An arginine projecting from a helix marked the binding site on the target, a nucleotidyltransferase from Phaeodactylibacter xiamenensis. Both the heavy chain (HC) and the light chain (LC) of the starting antibody Fv touched it.

Target sequence: MQLKQQHIDIIQRYFSQQPVKRAYLFGSYAKAEADANSDVDILVDLEYKEGIGLLFIEMQLALEDLLKKKVDLVSTKALSKHIAPLIEKDKRLIYEK

Starting Fv: VH: EVQLVESGGGLVQPGKSLKLSCEASGFLFEYKSMHWVRQAPGRGLESVAYINPDGSNKKYADAVKGRFTVSRDNAKNLLFLQMNILKSEDTAMYYCARDIMMLDYWGQGTMVTVSS VL: DIQMTQSPSSLPASLGDRVTINCQASQDIGEYLNWYQQKPGKAPKLLIYYANILQDGVPSRFSGSGSGRDSSFTISSLESEDIGSYYCQQSYEELYTFGPGTKLEIK

Computed backbone of the complex, before any changes:
């Protein structure tokens, strides 16, 4: 199952109003292996802003509300060297500023 | 809890100025676009102004261009509307509203009456 | 500017009726269309965004549909608390514009 275009449009529009440079789908939705209960896994490349930690939490909660789905929002700066190659393999660009 | 509280409305004569304020609380105001929307008595909703999070992008309805200026003070969680050269057709309830792709929270409004 | 129209402008209806309000944009706005309810003396309240997504706390008897230039809003079975004015609003451009409104009344 792929993510619906409606949800992609919402993600793109939401991020256009946020300090986000790029965003990628990864995980089961990026591989078209998701089911109705799958999390939406989103990798973001952020602009630096003071107070970014609170904004990050707010963005995840806002996307969950907007999409009516559980969202796992991950920053590129938070990737471990062990996980980053796995995400790089499957990620799909969905937003660029 | 998200709250938006407008103030600064009142009775003014045509050609005079007013400055409206909107105080925001319960959310990260500096990361939200904001709008001013007005409603003349017995009439529909009319957009007045838009301002993006850092204030670098502003849009105005044609009816108010050159007379009204939207601004924000993110350190104080305040949104402003400077209204110059007021006309009788500017008589309306003025609302501020939060934008997260739609206007999800609105204040209760402040009334501006422009009458000689 | 994107101009929005609504029909009808006034809608007398009976309790239990299925009610439909139509909205048209002057250009293609995709699904960037929202619906608001306004009770007399109150601020508007968001009901539906992105053409068909219900805001939390909005009863399931409300629904929306549409894409491109044409959208509609439906109340499946009118209740007395649904009396008020209804506005469509495009969110395709940064300055959001509203339809002229539909006043829903019990006849």
């Amino acid at each position: 199952m792929q993510l619906k275009q409606q949800h992609i449009d919402i993600i793109q529009r939401y991020f256009s109003q946020q300090p986000v440079k790029r965003a990628y789908l990864f995980g089961s939705y990026a591989k078209a292996e998701a089911d109705a209960n799958s999390d939406v896994d989103i990798l973001v490349d952020l602009e630096y802003k003071e107070g970014i930690g609170l904004l990050f939490i707010e963005m995840q909660l806002a996307l969950e509300d907007l999409l009516k789905k559980k969202v796992d929002l991950v920053s590129t700066k938070a990737l471990s060297k062990h996980i980053a190659p796995l995400i790089e393999k499957d990620k799909r660009l969905i937003y660029e500023k | 809890e998200v709250q938006l509280v407008e103030s600064g409305g009142g009775l003014v004569q045509p050609g005079k100025s007013l400055k409206l304020s909107c105080e925001a609380s319960g959310f990260l105001f500096e990361y939200k676009s904001m709008h001013w929307v007005r409603q003349a008595p017995g009439r529909g909703l009319e957009s007045v102004a838009y301002i993006n999070p850092d204030g670098s992008n502003k849009k105005y309805a044609d009816a108010v261009k050159g007379r009204f200026t939207v601004s924000r003070d993110n350190a104080k969680n305040l949104l402003f509307l400077q209204m110059n050269i007021l006309k009788s057709e500017d008589t309306a309830m003025y609302y501020c509203a939060r934008d997260i792709m739609m206007l999800d929270y609105w204040g209760q409004g402040t009334m501006v009456t422009v009458s000689s | 500017d994107i101009q929005m129209t609504q029909s009808p402008s006034s809608l007398p209806a009976s309790l239990g009726d299925r009610v439909t309000i139509n909205c048209q944009a002057s250009q293609d706005i995709g699904e960037y269309l929202n619906w608001y309810q306004q009770k007399p003396g109150k601020a508007p309240k968001l009901l539906i965004y992105y053409a068909n997504i219900l805001q939390d706390g909005v009863p399931s008897r409300f629904s929306g549909s549409g894409s491109g230039r044409d959208s509609s809003f439906t109340i499946s079975s009118l209740e007395s608390e649904d009396i008020g004015s209804y506005y469509c609003q495009q969110s395709y451009e940064e300055l959001y514009t509203f339809g002229p409104g539909t006043k829903l009344e019990i006849k």

Residues were numbered sequentially along each chain, not by an antibody scheme. All structures and binding effects described here were computed, and none should be taken as an experimental finding. Each variant was made from the best design up to that point, termed the template.

LC Y92→F removed the hydroxyl from a CDR-L3 tyrosine that only grazed target R13. According to the prediction, the binder became no better or worse at holding the target, and the template stayed. Phenylalanine made the same marginal contact, suggesting that the hydroxyl contributed little.

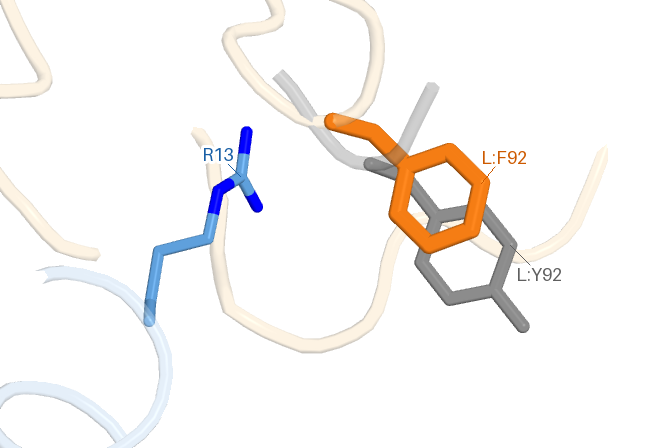
LC Y92→F beside target R13, with the old side chain gray, the new one orange and the target residue blue. Only one of the repeated predictions is pictured each time, with dashes for its possible hydrogen bonds; only those that persist from model to model count as bonds in the text.

LC Y50→D was paired with LC S91→G. The CDR-L2 tyrosine had rested against target Q6, D9 and I10, hydrogen-bonding to D9, while the CDR-L3 serine's backbone bonded to target R13. Predicted binding worsened, and both mutations were dropped. The aspartate formed a backbone hydrogen bond with target Q6 and a salt bridge with R13, but the glycine made no lasting contact. Lost packing, repulsion from target D9 or a looser loop could each have been responsible.

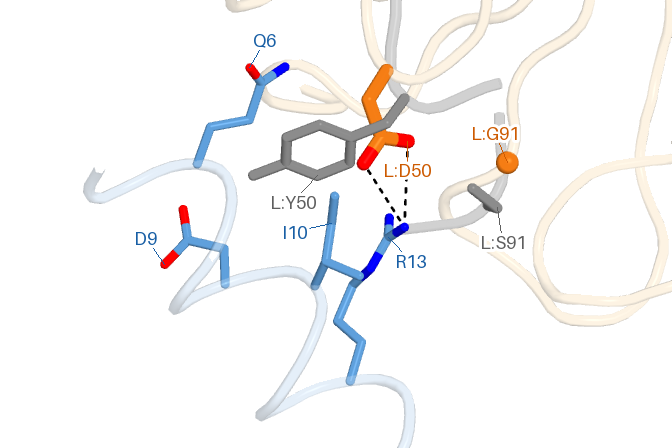
LC Y50→D and LC S91→G with target Q6, D9, I10 and R13.

LC Y50→N changed only that tyrosine over target Q6, D9 and I10. The modelled binder held on about as tightly as the template, which was retained. Asparagine kept contact with target I10 and made a backbone hydrogen bond with Q6, so the ring and its bond to D9 appeared replaceable.

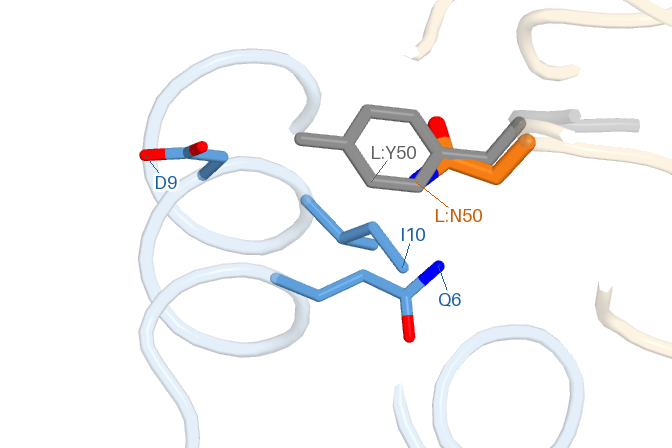
LC Y50→N with target Q6, D9 and I10.

HC D99→E lengthened a CDR-H3 acid that had brushed target Q17. The prediction made this binder better at holding the target, and it became the template. Glutamate also only brushed Q17, but HC I100 gained contact with target L66, and HC Y31 shifted from target P19 to L54 and E58 as HC L28 left target L54 and L55. The benefit may therefore have been indirect.

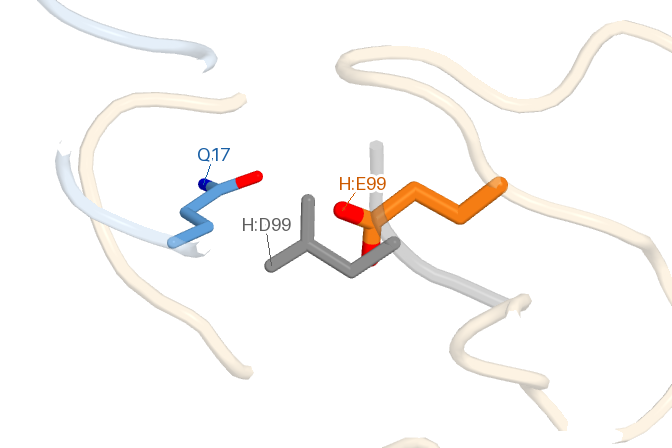
HC D99→E beside target Q17.

HC I100→Y replaced a CDR-H3 isoleucine lying against target D65 and L66. Computed binding worsened, and isoleucine was kept. Tyrosine touched target A62 and L66 and hydrogen-bonded to D65 and the A62 backbone, yet HC Y31 lost target L54 and E58, and HC M102 lost target L66. Accommodating the ring probably cost more than its new bonds returned.

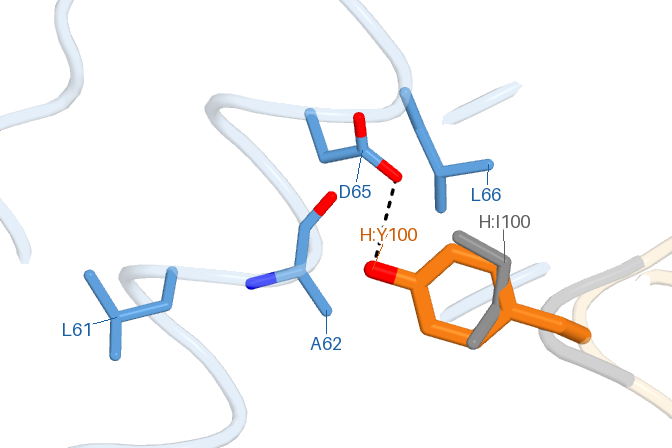
HC I100→Y with target L61, A62, D65 and L66.

HC E99→N and LC N52→G altered, respectively, the glutamate at the edge of target Q17 and a CDR-L2 asparagine hydrogen-bonded to target Q6. The variant was predicted to hold on more loosely than the template and was set aside. Neither new residue engaged the target consistently. The lost bond was a plausible cause, although the two effects could not be separated.

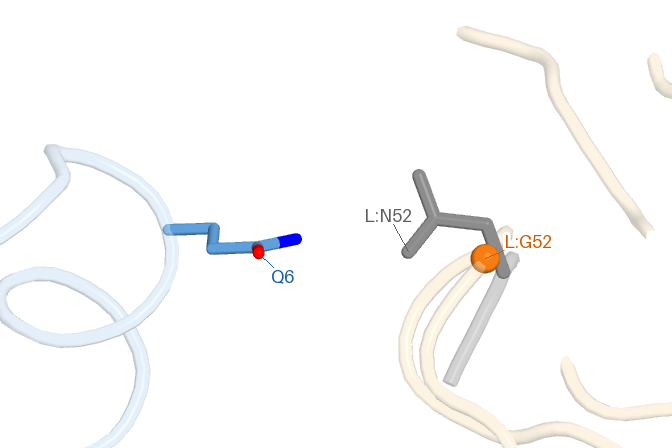
LC N52→G beside target Q6.

LC Y92→K put a positive charge where the tyrosine now made a backbone hydrogen bond with target R13. The prediction showed no appreciable change in hold, and the template stood. Lysine only skimmed R13, but LC Y96 gained a hydrogen bond to that arginine, possibly compensating.

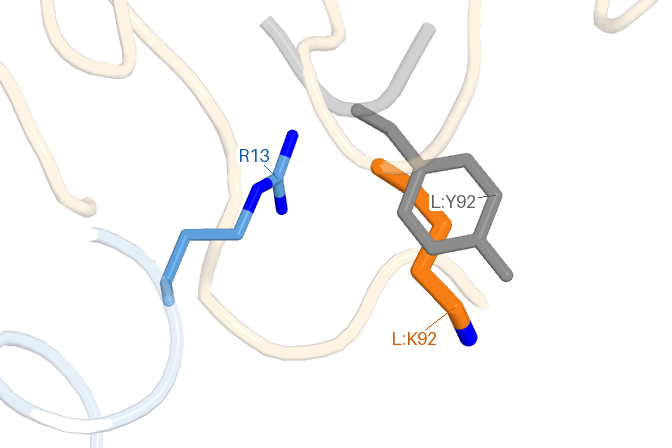
LC Y92→K beside target R13.

LC Y49→D replaced a framework tyrosine that lay against target L66 and K68 and hydrogen-bonded to the backbone of D65 and L66. Predicted binding worsened, so tyrosine stayed. Aspartate made no stable contact, and LC D56 lost its salt bridge to target K68. The short acid presumably could neither reach the backbone carbonyls nor donate a hydrogen bond to them.

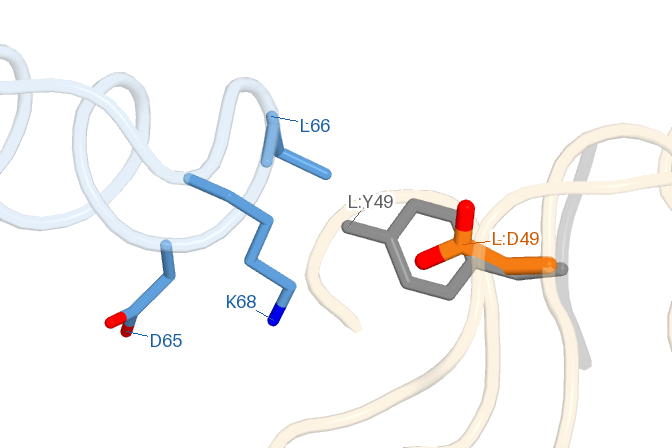
LC Y49→D with target D65, L66 and K68.

HC Y31→F was combined with HC M101→I. The CDR-H1 tyrosine had covered target L54, L55 and E58, and the CDR-H3 methionine sat among target I10, R13, Y14 and L66. The modelled binder held on more tightly, and both mutations entered the template. Phenylalanine met target P19 and L55, isoleucine kept the methionine's partners, and HC L28 regained target L54 and L55. A less polar ring and a less flexible aliphatic side chain plausibly suited these largely nonpolar surfaces, but neither was tested alone.

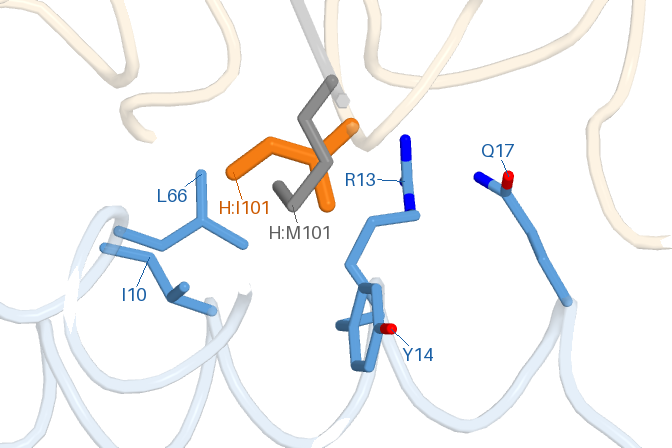
HC M101→I with target I10, R13, Y14, Q17 and L66.

HC F27→Y added a hydroxyl to a CDR-H1 ring that scarcely reached target E58. By the prediction, the binder held the target neither better nor worse, and the mutation was not kept. Tyrosine remained just as peripheral, which likely explained the tolerance.

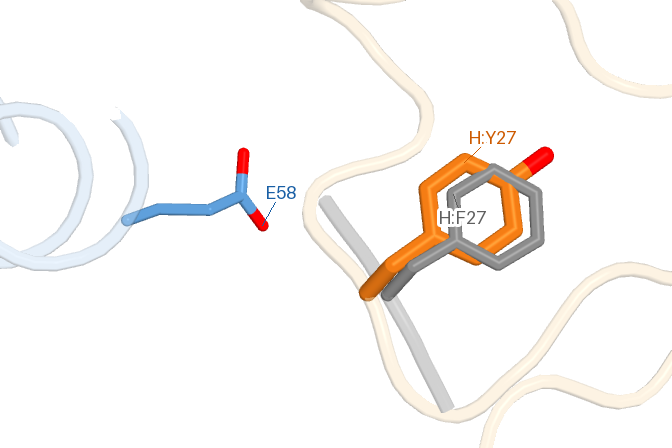
HC F27→Y beside target E58.

HC I100→N replaced the isoleucine, which now touched target Y14 and L66 and made a backbone hydrogen bond with Q17. Computed binding declined, and the template stayed. Asparagine only grazed Y14 and L66, and HC K32 lost its salt bridge to target E58. A polar amide seemed a poor match for this hydrophobic patch.

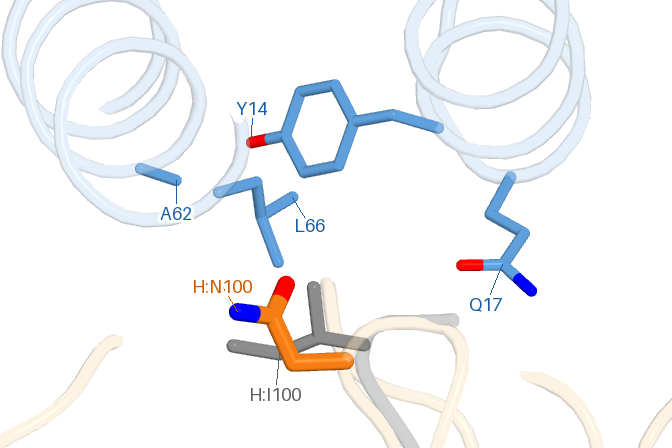
HC I100→N with target Y14, Q17, A62 and L66.

HC I101→H and LC L54→Y changed the isoleucine among target I10, R13, Y14 and L66 and a CDR-L2 leucine in faint contact with target K68. The variant was predicted to hold on far more loosely and was discarded. It could not be placed reliably on the target, leaving its contacts unknown. A polar ring in a nonpolar recess was one possible cause, but the LC mutation may also have contributed.

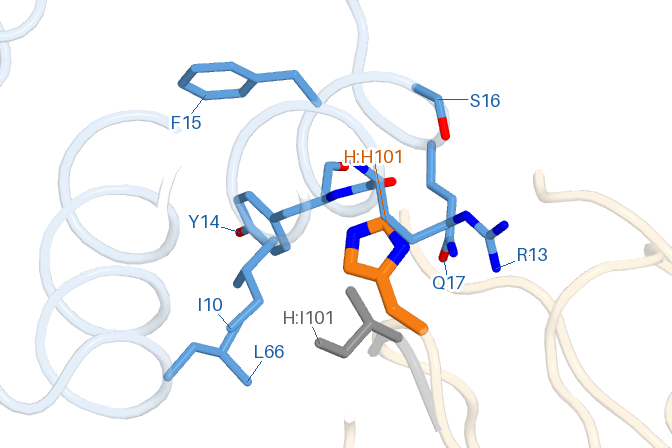
HC I101→H, laid onto the earlier design's pose, with target I10, R13, Y14, Q17 and L66.

HC I100→T and LC Y32→Q replaced the isoleucine against target Y14 and L66 and a CDR-L1 tyrosine against target R13. According to the prediction, the pair made the binder far worse at holding the target, and neither was kept. No dependable binding arrangement emerged. Both mutations removed nonpolar surface, so either or both could have caused the loss.

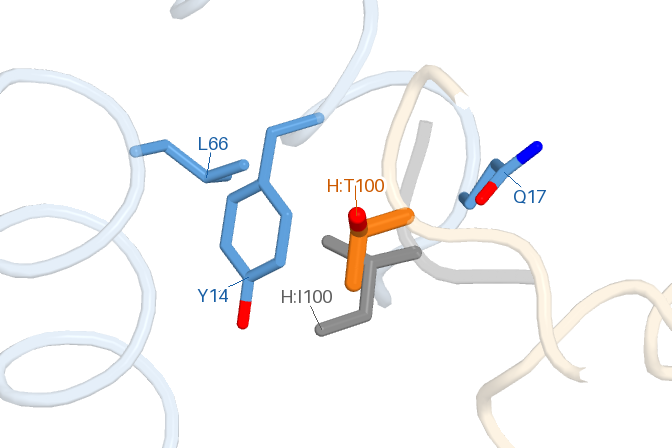
HC I100→T with target Y14, Q17 and L66.

LC Y49→V put a small hydrophobic residue in place of the tyrosine that touched target L66 and bonded to its backbone. Predicted binding worsened, and tyrosine was retained. Valine, like aspartate, made no persistent contact, suggesting that the position needed reach and perhaps a hydroxyl.

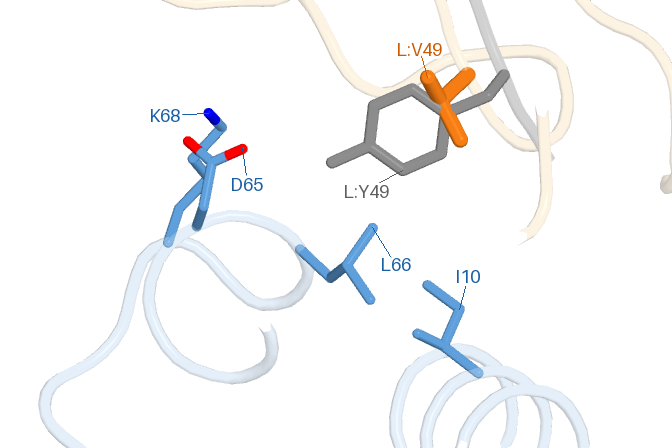
LC Y49→V with target I10, D65, L66 and K68.

HC I101→W enlarged the residue seated among target I10, R13, Y14 and L66. The modelled binder held on more loosely than the template, which stood. Tryptophan kept those partners and added a hydrogen bond to target Q17, but HC L28 lost target L55, HC F31 shifted off target P19, and LC Y50 lost its bond to target D9. Its bulk probably disturbed the surrounding fit.

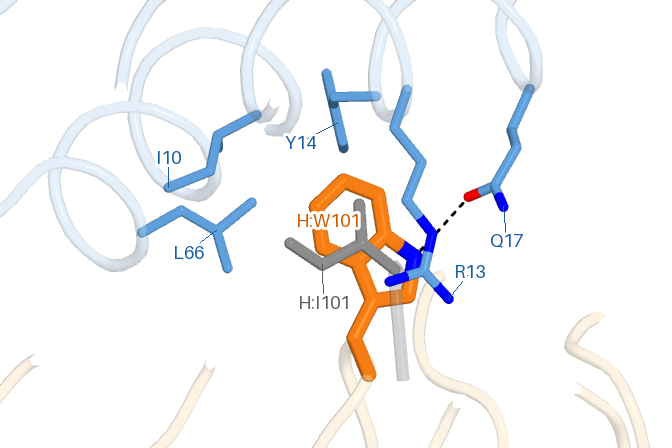
HC I101→W with target I10, R13, Y14, Q17 and L66.

LC Y92→L removed the ring from the residue whose backbone bonded to target R13. The predicted hold was essentially unchanged, and the template stayed. Leucine preserved the bond, consistent with the side chain mattering little here.

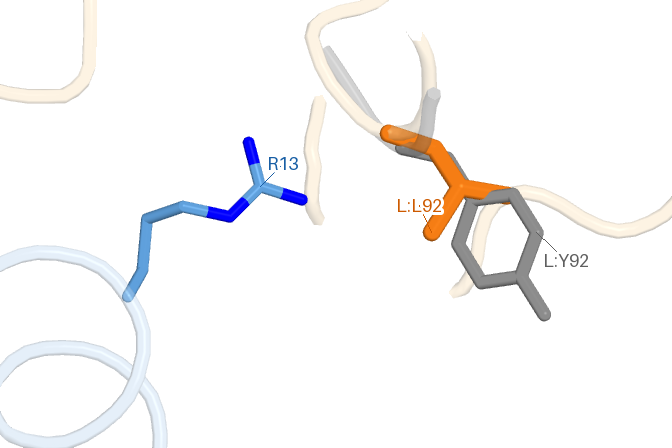
LC Y92→L beside target R13.

HC E30→Q neutralized a CDR-H1 glutamate with no sustained target contact. Computed binding improved, and the variant became the template. Glutamine made no sustained contact either, so the contacts did not explain the gain. Reduced repulsion from target acids such as E50 was one possibility.

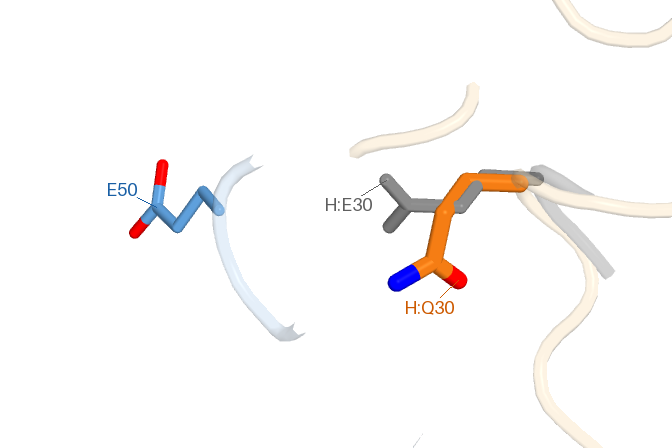
HC E30→Q with target E50.

LC Y49→D was applied to this template, in which the tyrosine touched target L66 and bonded to the backbone of D65 and L66. The binder was predicted to hold on far more loosely, and the mutation was dropped. Aspartate again lacked a stable contact, while HC F31 lost target Q18 and P19 and LC Y92 lost its bond to target R13. The tyrosine thus appeared to help seat both chains.

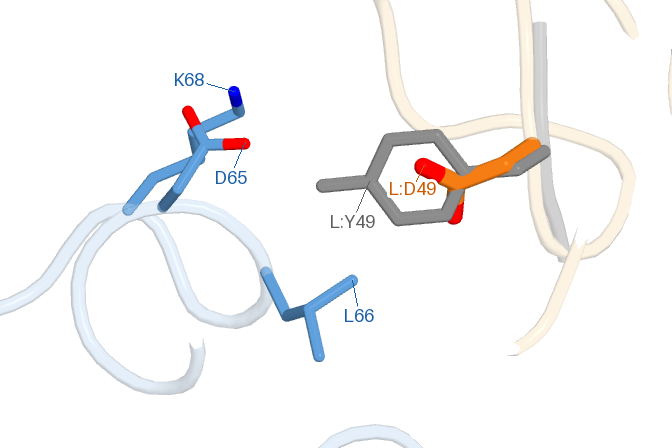
LC Y49→D with target D65, L66 and K68.

The best design carried HC E30→Q, Y31→F, D99→E and M101→I, with the LC unchanged. Its predicted binding was far better than that of the starting Fv, and its interface was modelled with confidence.

Final Fv: VH: EVQLVESGGGLVQPGKSLKLSCEASGFLFQFKSMHWVRQAPGRGLESVAYINPDGSNKKYADAVKGRFTVSRDNAKNLLFLQMNILKSEDTAMYYCAREIIMLDYWGQGTMVTVSS VL: DIQMTQSPSSLPASLGDRVTINCQASQDIGEYLNWYQQKPGKAPKLLIYYANILQDGVPSRFSGSGSGRDSSFTISSLESEDIGSYYCQQSYEELYTFGPGTKLEIK

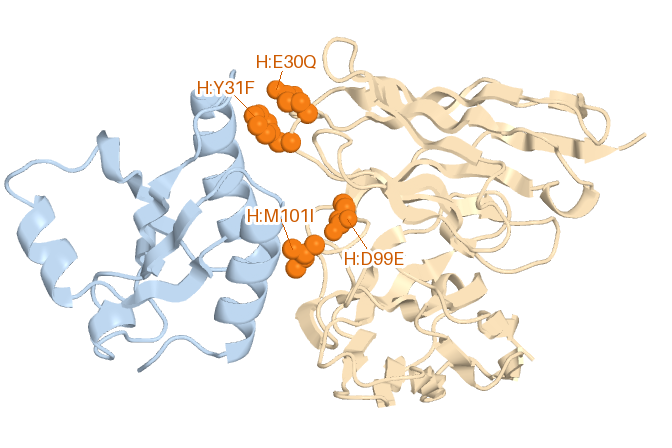
The final complex, with the target pale blue, the binder pale orange and side chains that differ from the start as orange spheres.

Overall, the predictions favored medium-sized aliphatic residues at HC 100 and 101, together covering target I10, R13, Y14 and L66, and a tyrosine at LC 49 reaching the backbone of target D65 and L66. They preferred glutamate at HC 99, which ultimately hydrogen-bonded to target Q17, and neutral glutamine over glutamate at HC 30. In the favored design, hydrophobic HC L28 and F31 covered target P19, L54 and L55, while HC K32 and LC D56 formed salt bridges with target E58 and K68, respectively. Target R13 was held by the LC Y32 ring and the backbone of LC 91 and 92.

The predictions tolerated varied side chains at LC 92, asparagine at LC 50 and tyrosine at HC 27. They disfavored short replacements for LC Y49 and variants with polar or bulky aromatic residues at HC 100 or 101, even when these added hydrogen bonds.